A histidine sits on a helix of the target, an anti-sigma factor antagonist from a Solirubrobacterales bacterium, offering a ring that can both pack and hydrogen-bond. The surrounding site combines helical leucines with acidic loops. The binder is a nanobody, numbered sequentially rather than by an antibody scheme. Nothing here is measured: structures and outcomes alike are computed predictions.

Target: MQSNFAVETHITGGVVRLALSGELDLVSTPALERAMDELTPEVELIIIDLRAVEFMDSTGLHGVLRAQQRAHDSSQRFALIRGGDQVQRLFELTGVAEGLTIVDSPGELVEAHGTSWRQAETET

Starting nanobody: QVQLQESGGGLVQAGGSLRLSCAASGTTFSIFLSGWYRQAPGKEREFVATIFSDGITNYADSVKGRFTISRDNAKNTVYLQMNSLKPEDTAVYYCAVFVVTGSRRRTLNPYWGQGTQVTVSS

Structure prediction before any mutation:
Amino acid sequence: MQSNFAVETHITGGVVRLALSGELDLVSTPALERAMDELTPEVELIIIDLRAVEFMDSTGLHGVLRAQQRAHDSSQRFALIRGGDQVQRLFELTGVAEGLTIVDSPGELVEAHGTSWRQAETET
Amino acid sequence: QVQLQESGGGLVQAGGSLRLSCAASGTTFSIFLSGWYRQAPGKEREFVATIFSDGITNYADSVKGRFTISRDNAKNTVYLQMNSLKPEDTAVYYCAVFVVTGSRRRTLNPYWGQGTQVTVSS
């Protein structure tokens, strides 16, 4: 079994963006959970960036929902950056889209929170 | 392979209740996500409710507060309790399950039932 899944963590102030890439499914979901485990209580907004996710199935989606619940249990806000068509079709089929905050671009989240997390991506 | 059998549909007066059941059978599998969907004549199939194996539920706005999805893992059965039924709920109701089998790591497409008719008269 091959997995090309990765999580890249980008932190700017109280905002963390977890940039997911590759395939999110039963085998790879633990990597997302480990990334969530490493976040501190000071994080105010967790963003799951799905733009580079090539594939997601229902087990991967379940992992995203568990991450949302963990964030809410810790009084942290949670949002997604919209993935490709395959991912969005899964969200529609399973009925989960209405319970998630999904935006089309990082800029929409910056305006909502007044914090520019995009600057952390460009400082390298 | 997984086979689904829906039951519990029928004719009911507005304001009434029905309980749908969907029993899954077949060779070795674990149900990861189950759902109910419906299709009225001339319309596309629409999401009604889903439940994950850990109990996370999702509902269409049109049924929230009136419908409850639940499951019995020992029987591989998912239920839809439908209360306060309205004529707009008239449709064929389909069960779907997403399974994990053996060493497979992906739940790409659900298995679908054949559907059960629910008719709500005014």
């Amino acid at each position: 079994m091959q997995s090309n899944f990765a999580v890249e963590t980008h932190i700017t102030g109280g905002v963390v963006r977890l940039a997911l890439s590759g395939e999110l499914d039963l085998v790879s979901t633990p990597a997302l959970e480990r990334a969530m485990d490493e976040l501190t209580p000071e994080v105010e907004l967790i963003i799951i960036d799905l733009r580079a996710v090539e594939f997601m199935d229902s087990t991967g989606l379940h992992g995203v929902l568990r991450a949302q619940q963990r964030a809410h249990d810790s009084s942290q806000r949670f949002a997604l950056i919209r993935g490709g068509d395959q991912v969005q079709r899964l969200f529609e089929l399973t009925g989960v889209a209405e319970g998630l905050t999904i935006v089309d671009s990082p800029g929409e989240l910056v305006e909502a929170h007044g914090t520019s997390w995009r600057q952390a991506e460009t400082e390298t | 392979q997984v086979q689904l059998q829906e039951s519990g549909g029928g004719l009911v007066q507005a304001g009434g209740s029905l309980r749908l059941s969907c029993a899954a059978s077949g060779t070795t599998f674990s149900i990861f996500l189950s759902g109910w969907y419906r299709q009225a004549p001339g319309k596309e199939r629409e999401f009604v409710a889903t439940i994950f194996s850990d109990g996370i539920t999702n509902y269409a706005d049109s049924v929230k507060g009136r419908f409850t999805i639940s499951r019995d893992n020992a029987k591989n059965t998912v239920y839809l309790q439908m209360n306060s039924l309205k004529p707009e709920d008239t449709a064929v109701y389909y069960c779907a399950v997403f399974v994990v089998t053996g060493s497979r790591r992906r739940t790409l497409n659900p298995y679908w039932g054949q559907g059960t008719q629910v008719t709500v008269s005014s």

Initially, CDR1 and CDR2 meet that histidine, target H62. The binder's framework residues Y37 and F47 lie against target L93 to G95, and CDR3 reaches the loops bearing target E23 and F55.

The first variant pairs F32→Y in CDR1 with F98→I in CDR3, and in terms of predicted binding it is a large step backward. Binder F32 originally rests on target S58, T59 and H62, and F98 on target S58 and L93. The variant cannot be placed reliably, so neither new contacts nor individual blame can be assigned.

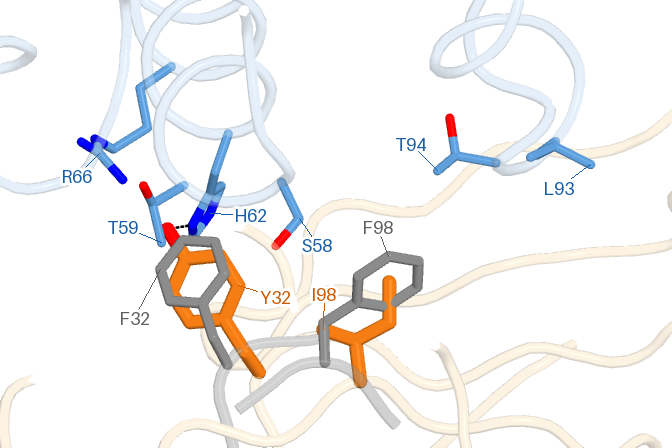
F32→Y and F98→I near target S58, H62 and L93, with old side chains gray, new ones orange and target residues blue. These views use one predicted model apiece and draw its polar contacts as dashes; the description keeps to bonds found in a majority of the models.

Against the target, the CDR2 variant T50→I is predicted to perform better, and it becomes the working design. Threonine hydrogen-bonds to the backbone of target T94, whereas isoleucine lies against target V96. The pose shifts, and binder Y37 transfers its hydrogen bond from the backbone of target L93 to that of T94. The gain plausibly comes from pairing two nonpolar side chains while the tyrosine takes over the polar role.

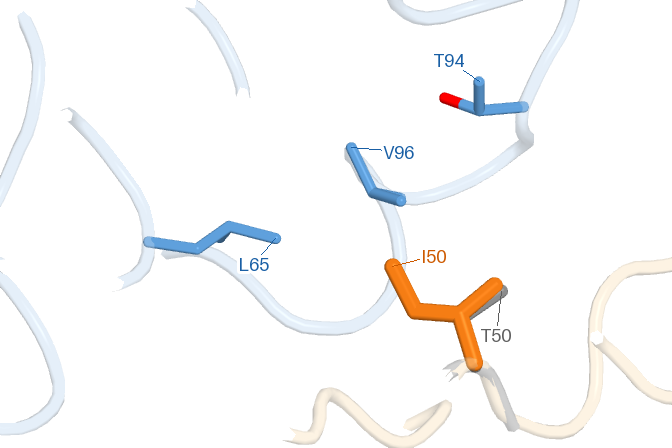
T50→I near target T94 and V96, with the old binder laid onto the new pose.

What R105→M in CDR3 does to modelled binding is weaken it. In the new pose, the arginine forms a salt bridge with target E23 and leans on target F55. Methionine, long but uncharged, only grazes target D57 and S58. Binder R104 picks up the salt bridge, apparently without making good the loss.

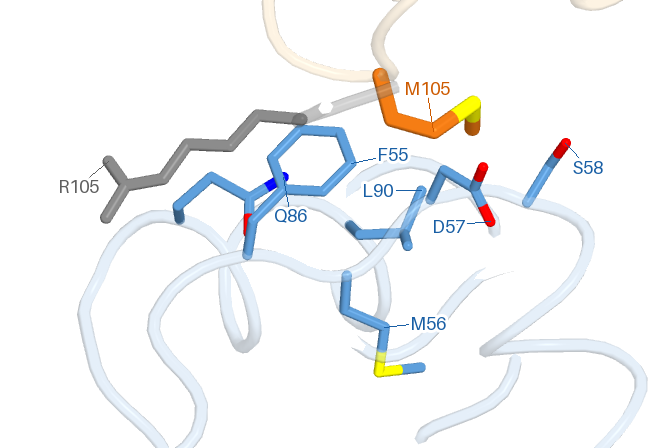
R105→M near target F55, D57 and S58, with the binders superposed.

For predicted binding, R105→E is also a step backward from the working design. Glutamate cannot pair with the acidic target E23 and finds no lasting partner. As with methionine, neighbouring binder R106 loses its backbone hydrogen bonds to target D57 and S58, suggesting that R105 helps position the loop.

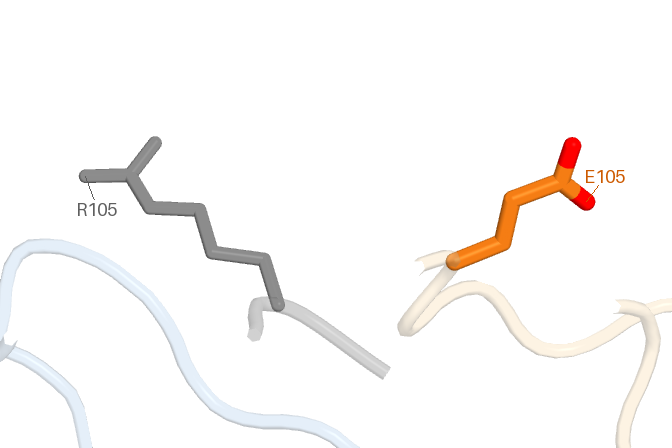
R105→E with the binders superposed and no target residue close enough to draw.

The R104→V variant is expected to perform on par with the working design, and is not kept. This arginine lies against target V27 and forms a salt bridge with target D25, while valine merely brushes target D57. That bridge seems to be worth little, as is common where water competes for the charges.

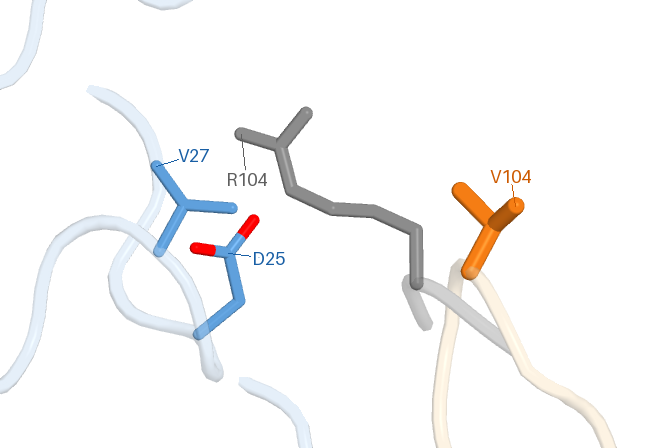
R104→V near target D25 and V27.

F98→G weakens predicted binding greatly. The binder's ring covers target L93 and T94, and glycine, lacking a side chain, holds no steady contact. Binder Y37 also loses its hold on target T94, so the ring may support its neighbours as well as bury nonpolar surface.

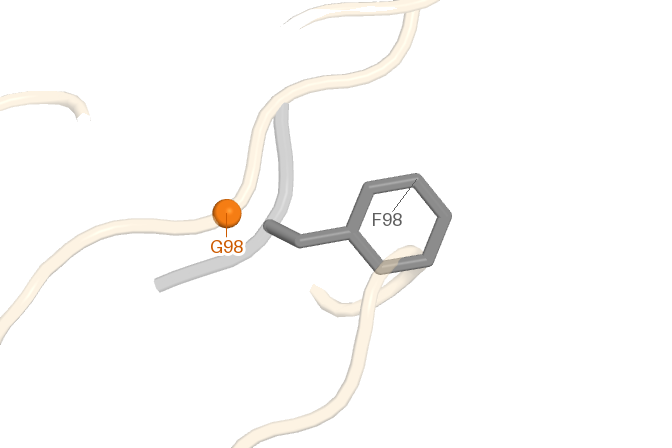
F98→G with the binders superposed and no target residue close enough to draw.

In terms of computed binding, I56→R in CDR2 is a setback. Isoleucine lies along target L65, R66 and Q69. In a shifted pose, arginine hydrogen-bonds to target T59 and touches H62, but brings its positive charge close to target R66. Repulsion and lost packing probably outweigh the new bond.

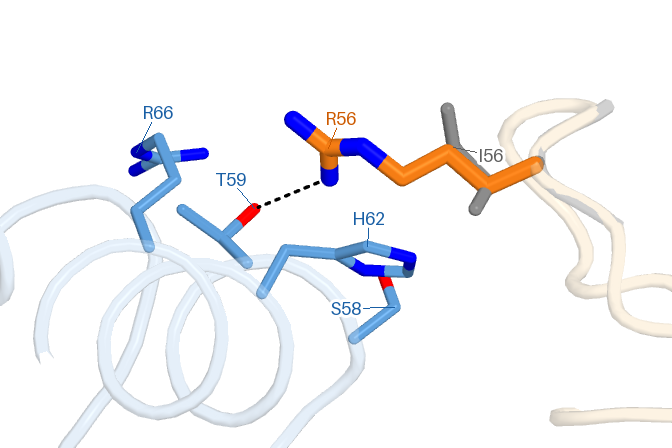
I56→R near target T59, H62 and R66, with the binders superposed.

The CDR3 variant P110→V is predicted to fare worse than the working design. Proline sits against target L93, whereas valine only skims target R89 and L93. The pose moves, and binder Y37 returns to the backbone of target L93. Proline's rigidity may help keep this end of the loop seated.

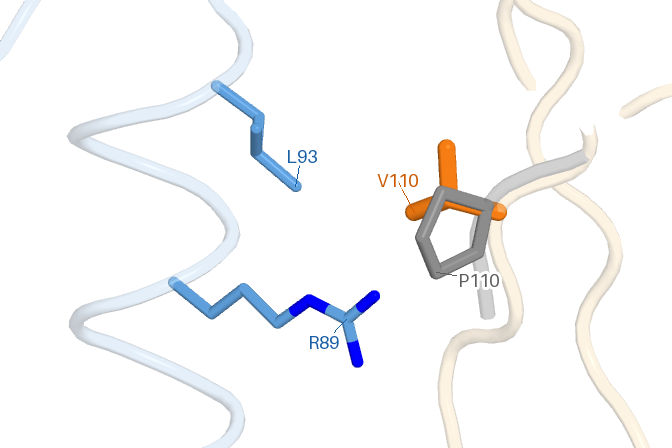
P110→V near target R89 and L93, with the binders superposed.

What F32→N and S53→R together do to modelled binding is strengthen it, and both are carried forward. Asparagine gives up the phenylalanine's packing against target S58 and H62, while binder position 53 has no persistent contact before or after. The contacts do not explain the gain, and neither substitution can be credited alone.

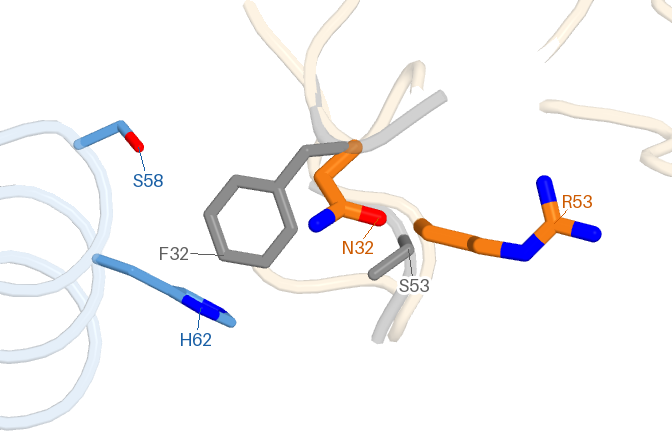
F32→N and S53→R with target S58 and H62.

Combining D54→N with F98→L is a large step backward in predicted binding. Binder position 54 keeps its hydrogen bond to target H62. Leucine still reaches target L93 but not T94, and as the pose shifts, binder Y37 leaves T94 too. The earlier glycine result casts suspicion on the missing ring, although the aspartate's charge could also matter.

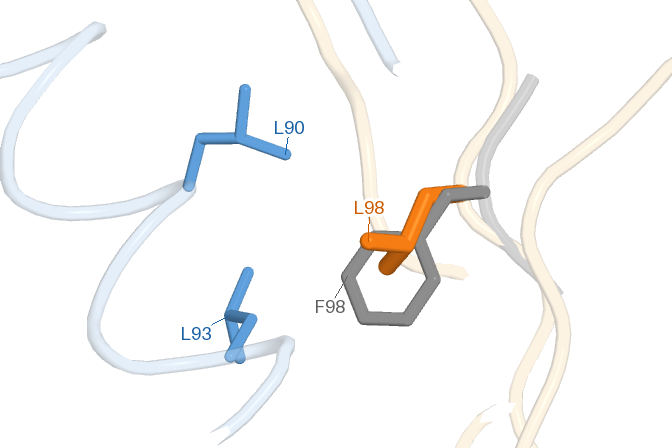
F98→L near target L90 and L93, with the binders superposed.

Against the target, the CDR2 variant Y59→H is computed to perform better, and the substitution joins the working design. Either ring makes only glancing contact with target E98 and G99. Binder F52 gains packing against target L61, so the benefit may be indirect, but the local contacts offer no explanation.

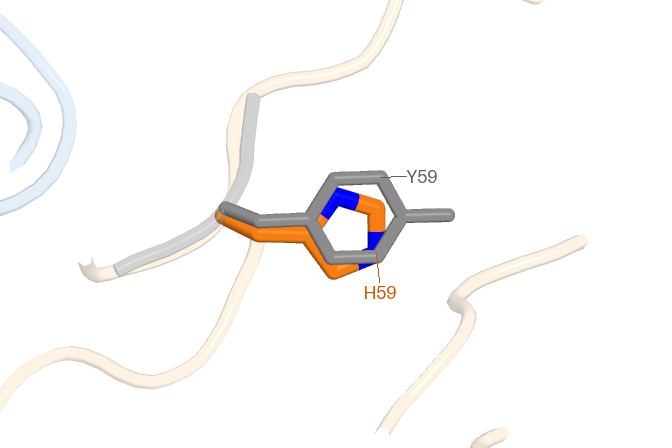
Y59→H, with no target residue close enough to draw.

F52→Y with R106→F leaves predicted binding about as it is, and the pair is not kept. Tyrosine retains the ring's contacts with target H62 and L65 and adds hydrogen bonding to the target backbone at S58 and H62, but loses L61. Binder position 106 stays at the margin, near target D57. Gains and losses may simply cancel.

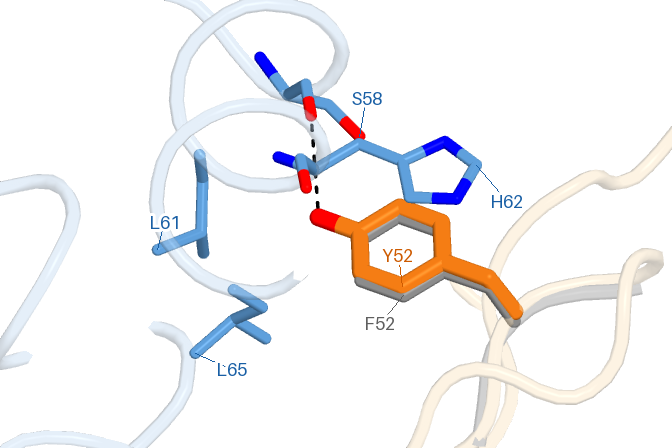
F52→Y among target S58, L61, H62 and L65.

In terms of modelled binding, R104→Y is neither a gain nor a loss, and arginine stays. In the working design it now rests against target M1, and tyrosine does the same. A contact with the end of a chain, often a mobile region, may demand little of a side chain.

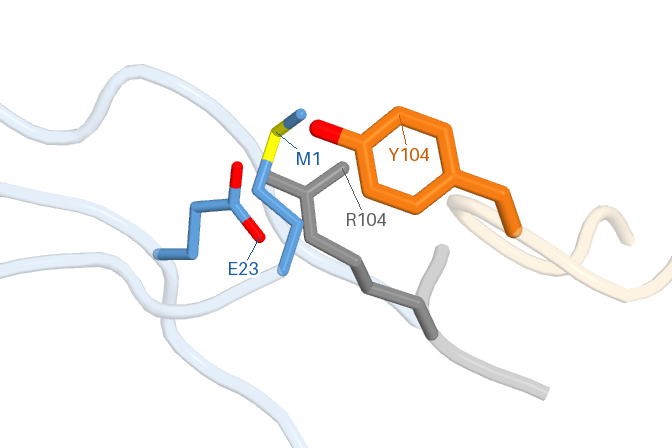
R104→Y near target M1 and E23, with the binders superposed.

The I50→F variant is predicted to perform far worse than the working design. Isoleucine fits against target V96, but the larger ring lands on target T94. In the shifted pose, binder Y37 falls back to target L93 and binder F47 loses target V96. Being nonpolar is apparently not enough here, since size and shape must also suit.

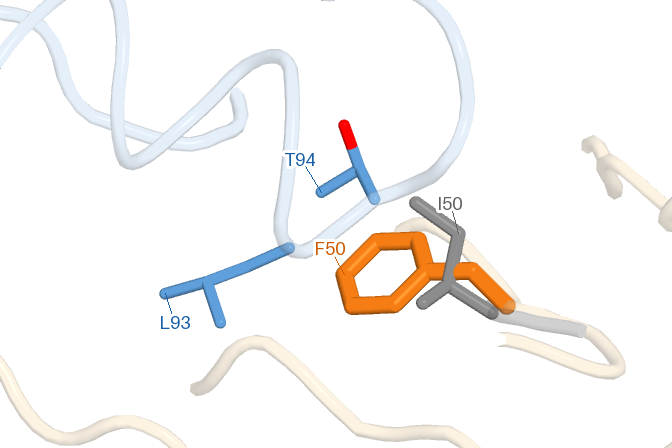
I50→F near target L93 and T94, with the binders superposed.

R104→F leaves computed binding essentially unchanged and is not adopted. Phenylalanine drops the arginine's contact with target M1 and finds no stable replacement. Taken with valine and tyrosine, it points to a tolerant position.

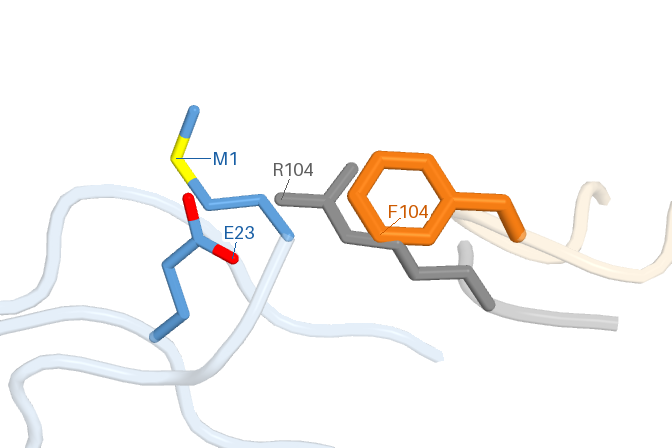
R104→F near target M1 and E23.

For predicted binding, R105→K with L108→Y is a step backward. Lysine keeps the charge, yet holds neither target E23 nor F55. Binder position 108 moves from target S58 to Q86 and L90, and the shifted pose again takes binder Y37 off target T94. Either the lost flat guanidinium group or the bulkier tyrosine could be responsible.

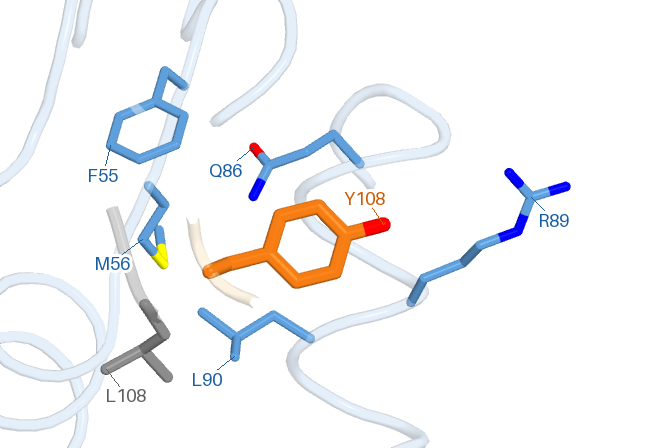
L108→Y near target Q86 and L90, with the binders superposed.

The F98→P variant is expected to perform much worse than the working design. Proline keeps contact with target L93 but loses T94, and binder Y37 and F47 slip from target T94 and V96 as the pose changes. A small ring that constrains the backbone seems a poor substitute for a broad aromatic face.

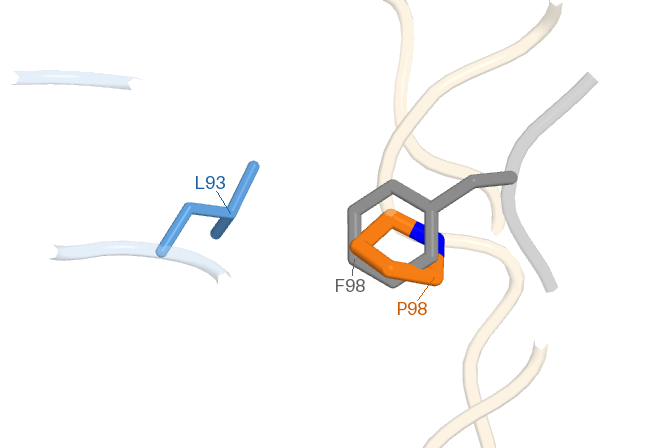
F98→P beside target L93, with the binders superposed.

What R106→P does to predicted binding is strengthen it, and it is kept. Arginine only flanks target L26, D57 and T59, whereas proline settles against D57. Closer packing and a stiffer CDR3 may explain the gain, which comes even though binder F52 loses target L65 and binder F98 loses target L93.

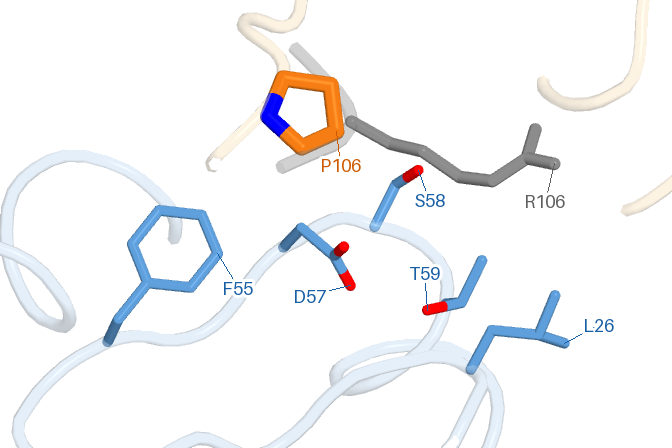
R106→P near target L26, D57 and T59.

The best design overall carries F32→N, T50→I, S53→R, Y59→H and R106→P. It is predicted to bind far better than the starting nanobody, with a confidently modelled interface.

Final nanobody: QVQLQESGGGLVQAGGSLRLSCAASGTTFSINLSGWYRQAPGKEREFVAIIFRDGITNHADSVKGRFTISRDNAKNTVYLQMNSLKPEDTAVYYCAVFVVTGSRRPTLNPYWGQGTQVTVSS

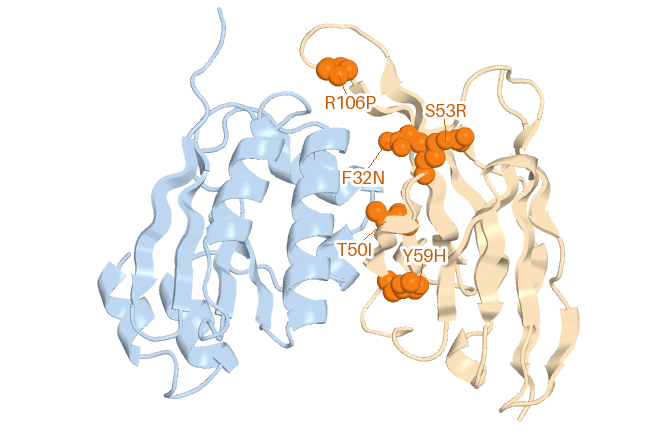
The final complex, with the target pale blue, the binder pale orange and side chains that differ from the start as orange spheres.

The predictions favor a binder that closely covers the target from L93 to G99. Binder Y37 hydrogen-bonds to the backbone of target T94, with aromatic F98 against the same threonine. Binder F47 and a branched aliphatic residue at 50 meet target V96, while binder L108 and P110 cover target L93. Along the histidine's helix, binder F52 supplies a ring and D54 a hydrogen bond to target H62, with nonpolar I56 alongside. In CDR3, the predictions favor arginine at 105, facing target E23 and F55, and proline at 106, against target D57. Binder position 104 tolerates every replacement tried, although its arginine also pairs with target E23 in the final model.

The changes they disfavor are removing the aromatic ring at binder position 98, putting a bulky ring at 50, placing a positive charge at 56 beside target R66, and replacing R105 or P110. Across several different substitutions, a return of binder Y37 from target T94 to L93 accompanies weaker predicted binding, so each substitution is best judged by its effect on the whole pose as well as on its own contacts.